# Fitting a minibinder to a helical face of RelE

The surface this binder covers is mostly helical, with aromatic and aliphatic side chains lying among charged ones and a few loop residues at its edges. It belongs to the addiction module toxin RelE from an unclassified Candidatus Omnitrophota bacterium. The binder, 74 residues long, meets it with helices 3 and 4.

Target sequence: MAEYAAYYFQTEGGRAPVEEFINGLDPAAQRKFFFKRSLLEEFGPRLPQPHAKRLEENLYELRFETHAGQIRAFYCFDGKRIILVHAMKKKTQKLPAQEFALAVQRKNTYLAHKG

Starting binder: QNFFRPLETETFETPEELARALGRVARRIRRHFRRRGNQRKAEFIDEFLEFIRDPAEAPLGSALFLRKKDRLMQ

Predicted starting complex, target first:
């Protein structure tokens, strides 16, 4: 068994925004995400750069390239659970403040409710 | 049948040597999955092969592959 397991953050209404984002990608990009998710599940917090980047306490970024551009997926840890809280296509070199704030908000919401 | 034996029995001096060995092993495993119609696992190997095209990734790729070997071959 992998040491960690990835889960999608769910809104109060039961939607999973990251799952929806991934499902909207072309099949090749989806396969690359699933491969990168396997890396993340096998190595957890030990996944090294350039695959993972720490943004703040218990908030990380997984990046990968596709033919349609770079994808950024944001996650946090809850013990052995990896919670995927946000994902986006990169449009600029810097992370827009709104995207970062959304990732932080969802992390805090999850950790406050564990669910 | 132990597809992973070359990785367990050979010594690799450089990431390039390791990447080549990983490639040979992965292509044999991919053929195994394709013959059995396991498209999902064959596609995982496709992504693995692309990942190790950069030899700097070979050590991480090797660790992933060996950690997953039993689950992959189930």
């Amino acid at each position: 068994m992998a040491e960690y397991a990835a889960y999608y953050f769910q809104t109060e209404g039961g939607r999973a925004p990251v799952e929806e984002f991934i499902n909207g990608l072309d099949p090749a990009a989806q396969r690359k995400f699933f491969f990168k998710r396997s890396l993340l599940e096998e190595f957890g917090p030990r996944l090294p750069q350039p695959h993972a980047k720490r943004l703040e306490e218990n908030l990380y970024e997984l990046r990968f390239e596709t033919h349609a551009g770079q994808i950024r997926a944001f996650y946090c840890f809850d013990g052995k659970r990896i919670i995927l809280v946000h994902a986006m296509k990169k449009k600029t070199q810097k992370l827009p403040a709104q995207e970062f704030a959304l990732a932080v908000q969802r992390k805090n919401t999850y950790l406050a409710h564990k669910g | 049948q132990n597809f992973f034996r070359p990785l367990e029995t050979e010594t690799f001096e450089t990431p390039e040597e390791l990447a080549r060995a990983l490639g040979r092993v992965a292509r044999r495993i991919r053929r195994h999955f394709r013959r059995r119609g396991n498209q999902r696992k064959a596609e995982f190997i496709d992504e693995f092969l692309e990942f190790i095209r950069d030899p700097a990734e070979a050590p991480l790729g090797s660790a992933l592959f060996l950690r997953k070997k039993d689950r992959l071959m189930q």

Every structure and binding outcome here is computed, and none is measured. Each step makes substitutions in the best design so far, called the template, and is judged against it.

## The aromatic patch and its neighbors

Step 1 changes binder phenylalanine 44 to methionine, phenylalanine 48 to tyrosine and leucine 60 to isoleucine. Both rings rest on target Phe35, and the leucine touches target Leu39, Phe43 and Pro48. Would the binder hold on more firmly?

Prediction: No, far less firmly. No reliable bound arrangement emerges. Reshaping three hydrophobic contacts at once may be too much, though no single substitution can be blamed.

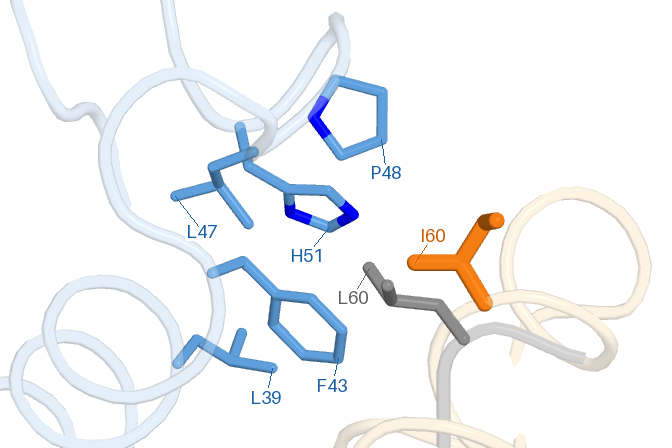
Leucine 60 to isoleucine, overlaid on the template's pose near target Leu39, Phe43 and Pro48, with the old side chain gray, the new one orange and target residues blue. Here and below, any dashes link polar atoms that lie close in one sampled model; the discussion ignores those that don't recur across predictions.

Step 2 changes leucine 60 to phenylalanine and arginine 67 to proline. Binder Leu60 has the contacts just described, while Arg67 hydrogen bonds to the backbone of target Glu42, lies against target Phe43 and sits near the like charge of target Arg46. Does the pair improve complementarity?

Prediction: No, binding worsens sharply, and the binder's position becomes uncertain. Proline lacks a backbone NH and probably disrupts helix 4, and the larger ring may crowd its neighbors.

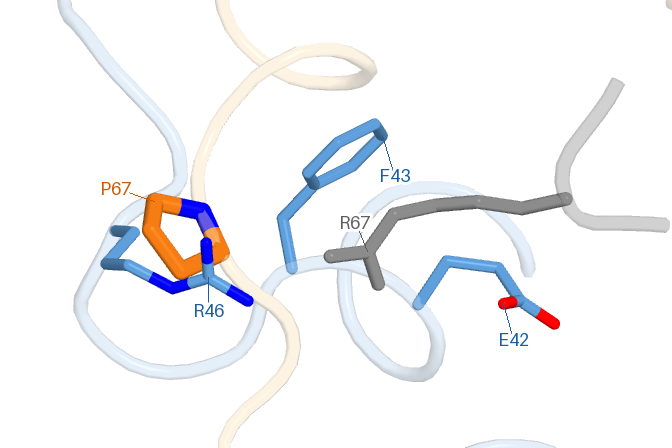
Arginine 67 to proline, overlaid on the template's pose beside target Glu42, Phe43 and Arg46.

Step 3 changes glutamate 43 to glutamine and phenylalanine 44 to histidine. These helix 3 neighbors touch target Arg31 and Phe35, respectively. Does this strengthen binding?

Prediction: No, binding gets much weaker, with no dependable docking. Losing a negative charge beside an arginine could hurt, as could placing a more polar ring against a phenylalanine.

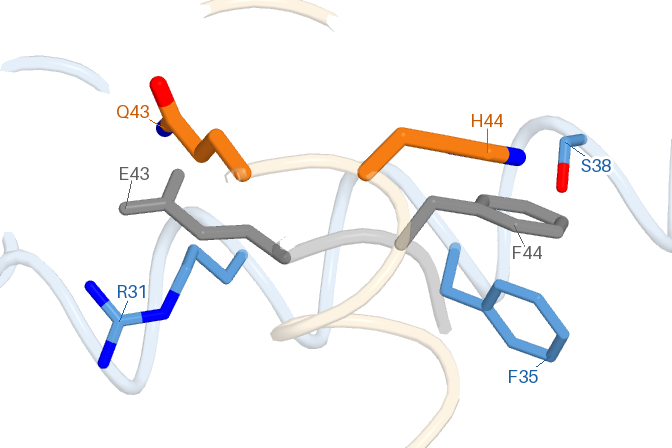
Phenylalanine 44 to histidine and glutamate 43 to glutamine, with target Arg31, Phe35 and Ser38.

Step 4 changes phenylalanine 44 to leucine and alanine 63 to valine. The ring contacts target Phe35, and the alanine contacts target Phe43. What does this do to affinity?

Prediction: It lowers it greatly. The complex cannot be modelled with confidence. Both new residues are hydrophobic, so the trouble may be shape, perhaps the loss of the flat ring at binder position 44.

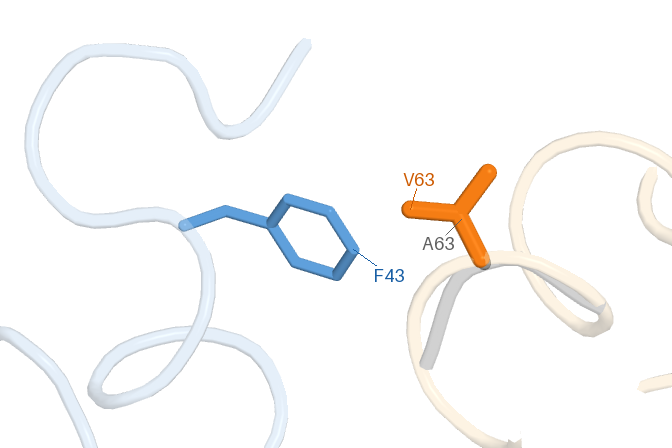
Alanine 63 to valine, overlaid on the template's pose next to target Phe43.

## Polar contacts and the face of helix 4

Step 5 changes glutamate 50 to aspartate and glutamate 57 to glutamine. The first forms a salt bridge with target Lys32, and the second hydrogen bonds to target His51. We need a binder at least as good as the template, so does this one clear the bar?

Prediction: No, it falls short, and the template stays. Both the salt bridge and the hydrogen bond survive, so the contacts do not explain the decline.

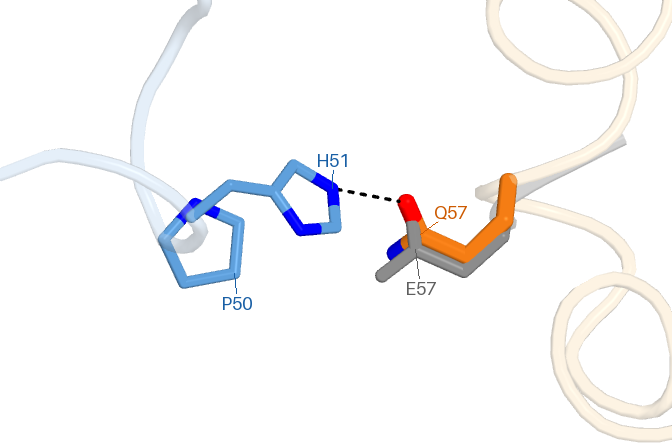
Glutamate 57 to glutamine, beside target Pro50 and His51.

Step 6 changes glutamate 57 to leucine, leucine 60 to isoleucine and leucine 64 to glutamine. Binder Glu57 bonds to target His51, Leu60 touches target Leu39, Phe43 and Pro48, and Leu64 nestles among target Phe35, Leu39, Glu42 and Phe43. Would the grip be firmer?

Prediction: No, much looser, with no clear binding position. Leucine's side chain cannot hydrogen bond, and glutamine brings an amide into largely nonpolar surroundings. Either mismatch could contribute.

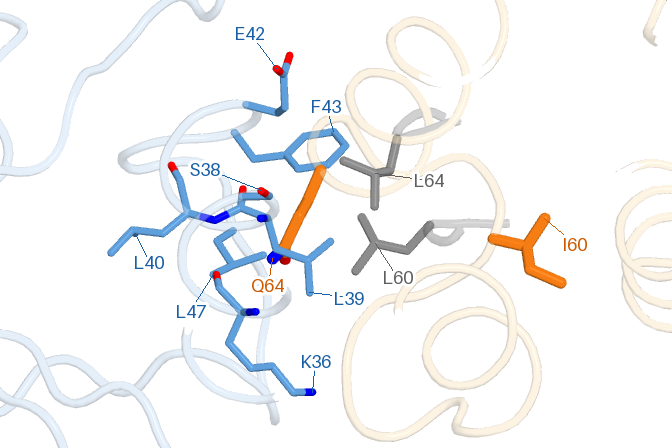
Leucine 60 to isoleucine and leucine 64 to glutamine, overlaid on the template's pose near target Leu39, Glu42 and Phe43.

Step 7 changes glutamate 47 to aspartate and phenylalanine 51 to methionine. Binder Glu47 lies along target Arg31, Lys32 and Phe35, forming a salt bridge with the lysine. Binder Phe51 touches target Phe35, Leu39 and His51. Is the fit improved?

Prediction: No, binding is far worse, and the binder finds no convincing placement. Aspartate keeps the charge but may lack the reach, while methionine gives up a broad aromatic face.

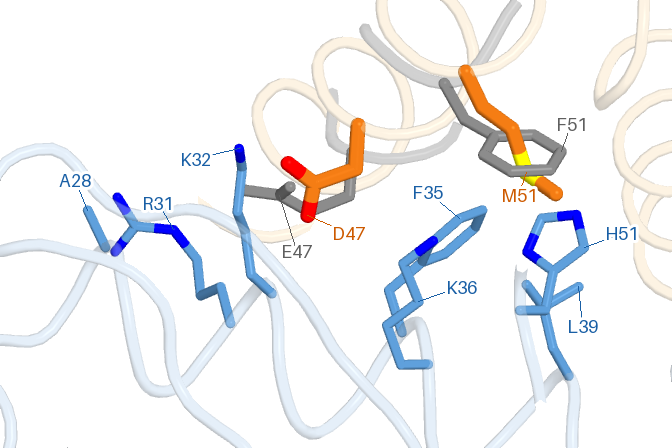
Phenylalanine 51 to methionine and glutamate 47 to aspartate, with target Arg31, Lys32, Phe35, Leu39 and His51.

Step 8 changes glutamate 57 to asparagine and alanine 63 to isoleucine. The glutamate hydrogen bonds to target His51, and the alanine sits against target Phe43. Does the pair strengthen binding?

Prediction: Yes, it strengthens binding, and this becomes the template. Binder Asn57 keeps the hydrogen bond, and Ile63 offers the same target ring more nonpolar surface, a plausible benefit that is not tested alone. Helix 4 also seems to resettle. Binder Leu64 gains target Ser38 but leaves Phe43, binder Leu60 leaves target Leu39, and binder Arg67 trades its backbone bond for a salt bridge with target Glu42.

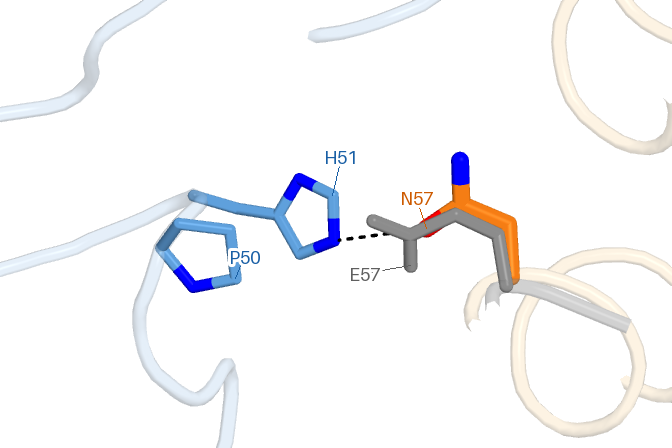
Glutamate 57 to asparagine, beside target Pro50 and His51.

## From target His51 to target Arg31

Step 9 changes phenylalanine 48 to methionine, phenylalanine 51 to arginine and asparagine 57 to histidine. Both rings touch target Phe35, with binder Phe51 also reaching target Leu39 and His51, and the asparagine bonds to that histidine. What happens to affinity?

Prediction: It drops steeply. The binder docks differently, with its Met48 on target Phe35 and Leu39, while its Arg51 and His57 have no lasting partners. A charged arginine probably suits the old ring's nonpolar site poorly.

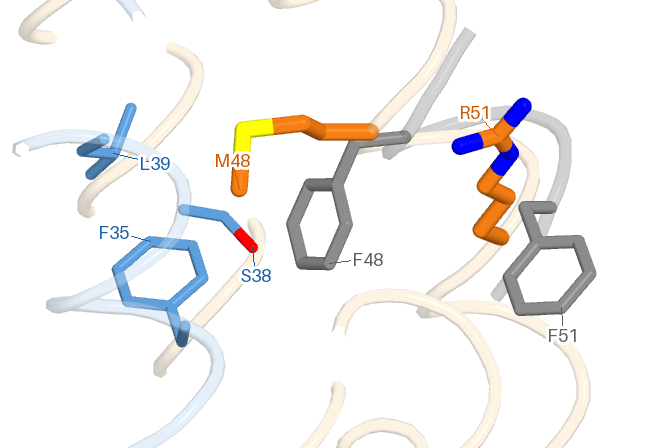
Phenylalanine 48 to methionine and phenylalanine 51 to arginine, with the old binder overlaid on the new pose near target Phe35, Ser38 and Leu39.

Step 10 changes glutamate 43 to lysine and arginine 67 to asparagine. The glutamate leans on target Arg31, and the arginine pairs with target Glu42. Does this variant at least match the template?

Prediction: No, it falls short. Binder Lys43 still touches target Arg31 but puts like charges together, and binder Asn67 replaces the salt bridge with a hydrogen bond. Both changes plausibly reduce electrostatic attraction.

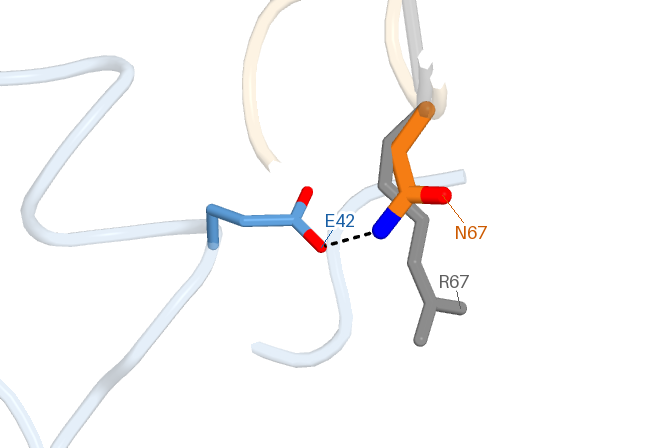
Arginine 67 to asparagine, next to target Glu42.

Step 11 changes phenylalanine 48 to methionine, asparagine 57 to histidine and leucine 60 to histidine. The old residues meet target Phe35, target His51, and the target Phe43 and Pro48 pair, respectively. Would the binder hold more firmly?

Prediction: No, far less firmly, and no trustworthy complex forms. A polar ring at binder position 60 may be a poor partner for the nonpolar pair, although the other substitutions could share the blame.

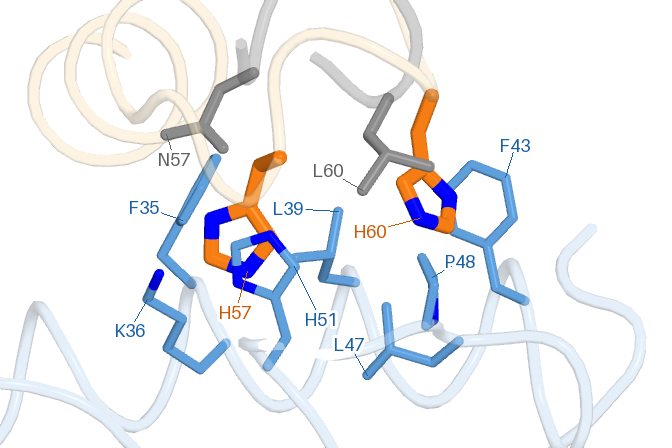
Leucine 60 to histidine and asparagine 57 to histidine, overlaid on the template's pose near target Phe43, Pro48 and His51.

Step 12 changes phenylalanine 44 to tryptophan and glutamate 47 to isoleucine. Both touch target Phe35, and the glutamate also lies on target Arg31 and bridges to target Lys32. Does complementarity improve?

Prediction: No, binding worsens considerably. Both new residues still contact target Phe35, and binder Ile47 keeps target Arg31, but all contact with target Lys32 disappears. The lost salt bridge is a likely cost, and tryptophan's bulk may be another.

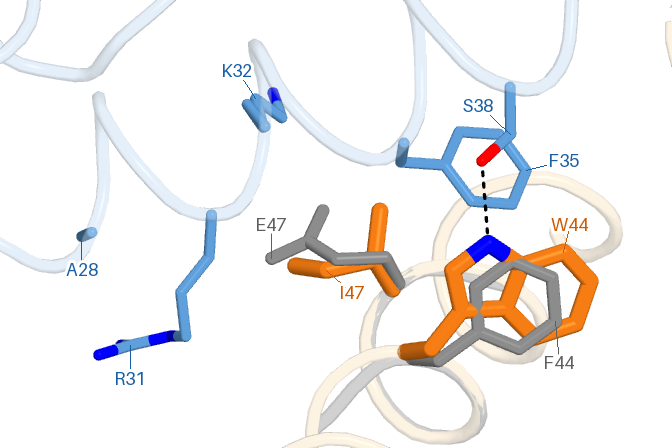
Glutamate 47 to isoleucine and phenylalanine 44 to tryptophan, with target Arg31, Lys32 and Phe35.

Step 13 changes isoleucine 29 to leucine, glutamate 43 to aspartate and phenylalanine 48 to leucine. Binder Ile29, in helix 2, has no regular target contact, while the other two touch target Arg31 and Phe35, respectively. Is binding strengthened?

Prediction: Yes, binding is stronger, and all three substitutions enter the template. The partners are unchanged, so the contacts leave the gain unexplained. Binder Asp43 preserves a negative charge beside the arginine, and Leu48 shows that this position can do without a ring.

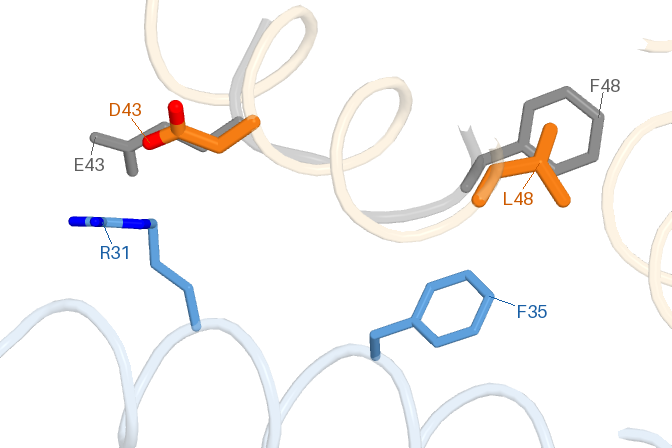
Glutamate 43 to aspartate and phenylalanine 48 to leucine, against target Arg31 and Phe35.

## The center, the rim and the binder beyond

Step 14 changes leucine 48 to isoleucine and leucine 60 to aspartate. The first leucine rests on target Phe35, the second on target Phe43 and Pro48. How does affinity respond?

Prediction: It falls a long way. The binder shifts, with its Ile48 touching target Phe35, Ser38 and Leu39, and its Asp60 making no steady contact. A carboxylate is costly to bury against nonpolar residues, which may drive the move.

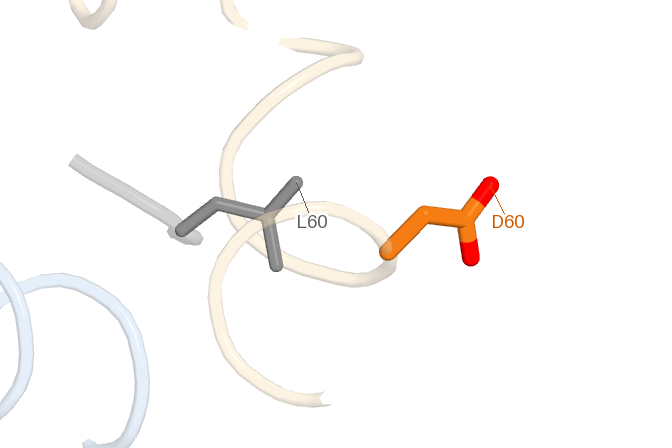
Leucine 60 to aspartate, with the old binder overlaid on the new pose and no target residue near enough to draw.

Step 15 changes proline 15 to asparagine in helix 2 and asparagine 38 to glutamate in a loop. Neither binder residue consistently touches the target. Is the variant at least as good as the template?

Prediction: Yes, it roughly matches it, though the template is kept. The new residues also stay out of contact, which probably explains the lack of effect.

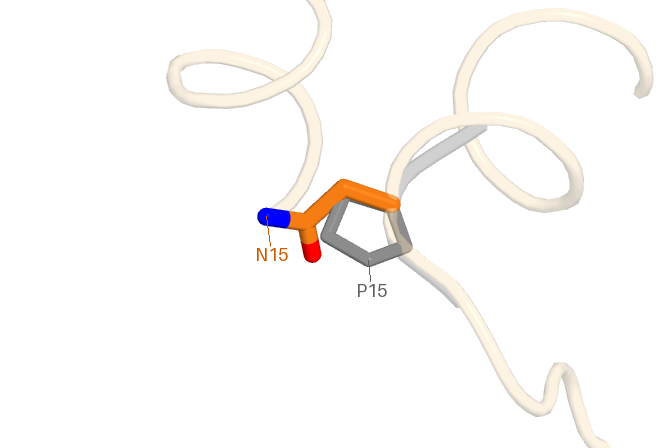
Proline 15 to asparagine, with no target residue near enough to draw.

Step 16 changes glutamate 47 to phenylalanine and isoleucine 63 to arginine. The glutamate spans target Arg31, Lys32 and Phe35, with its salt bridge to the lysine, and the isoleucine touches target Glu42 and Phe43. Would the hold be tighter?

Prediction: No, much weaker. Both positions keep their neighbors, and binder Arg63 adds a salt bridge to target Glu42, but the bridge to target Lys32 is gone. The new ion pair apparently cannot make up for what is lost.

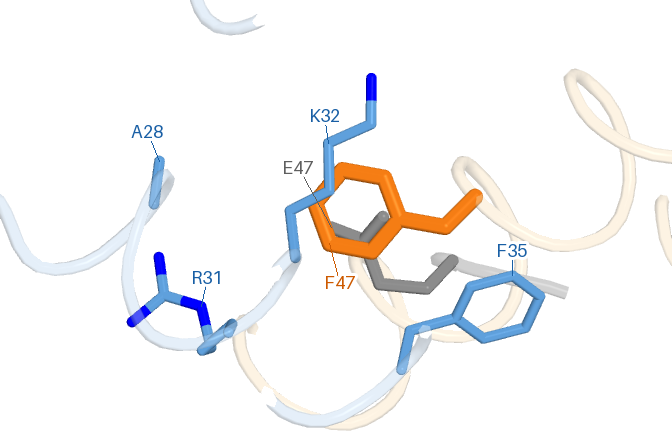
Glutamate 47 to phenylalanine, among target Ala28, Arg31, Lys32 and Phe35.

Step 17 changes aspartate 43 to tryptophan and phenylalanine 44 to isoleucine. They contact target Arg31 and Phe35, respectively. Do the surfaces fit better?

Prediction: No, binding deteriorates badly. Binder Trp43 stays on the arginine without offering an opposite charge, and binder Ile44 loses steady contact with the target, perhaps because it cannot reach as far as the ring.

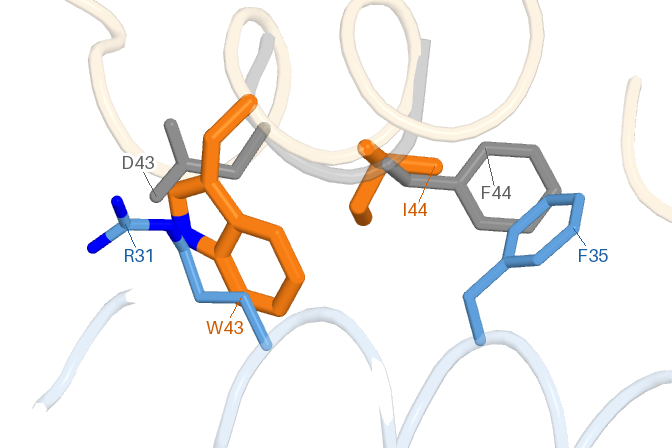
Aspartate 43 to tryptophan and phenylalanine 44 to isoleucine, near target Arg31 and Phe35.

Step 18 changes aspartate 43 to tyrosine and arginine 67 to phenylalanine. The aspartate touches target Arg31, and the arginine forms a salt bridge with target Glu42. Does this strengthen binding?

Prediction: No, it weakens greatly, leaving the docking unresolved. Neutral rings replace both charges, which probably removes attraction at opposite ends of the interface.

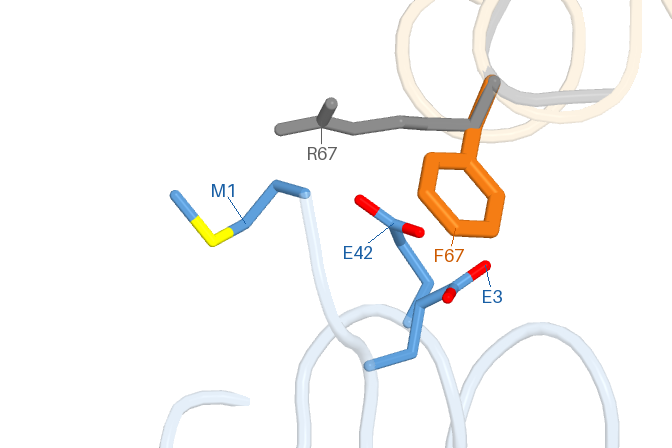
Arginine 67 to phenylalanine, overlaid on the template's pose near target Met1, Glu3 and Glu42.

## What this target wants

The best design is the template from step 13, which combines Asn57 and Ile63 with Leu29, Asp43 and Leu48. Its interface is modelled confidently, and its predicted binding is far better than the starting binder's.

Final binder: QNFFRPLETETFETPEELARALGRVARRLRRHFRRRGNQRKADFIDELLEFIRDPANAPLGSILFLRKKDRLMQ

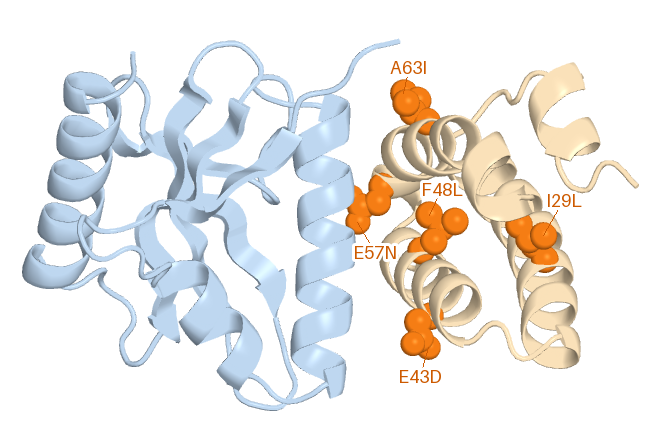
The final complex, with the target pale blue, the binder pale orange and the side chains that differ from the start as orange spheres.

Because substitutions always come in groups, preferences at single positions are inferences. The predictions favor a hydrophobic center, with binder Phe44, Leu48, Phe51 and Leu64 gathered around target Phe35, and binder Leu60 and Ile63 covering target Phe43. Shape seems to matter, since every variant that replaces binder Phe44 or Leu60 fares far worse, even with another hydrophobic residue.

Around that center, the predictions favor complementary charges: binder Asp43 beside target Arg31, binder Glu47 and Glu50 paired with target Lys32, and binder Arg67 paired with target Glu42. A short amide at binder position 57 supplies the hydrogen bond to target His51.

They disfavor polar or charged side chains at binder positions 51, 60 and 64, a positive charge facing target Arg31, proline within helix 4, and trading the rim's charges for hydrophobic bulk.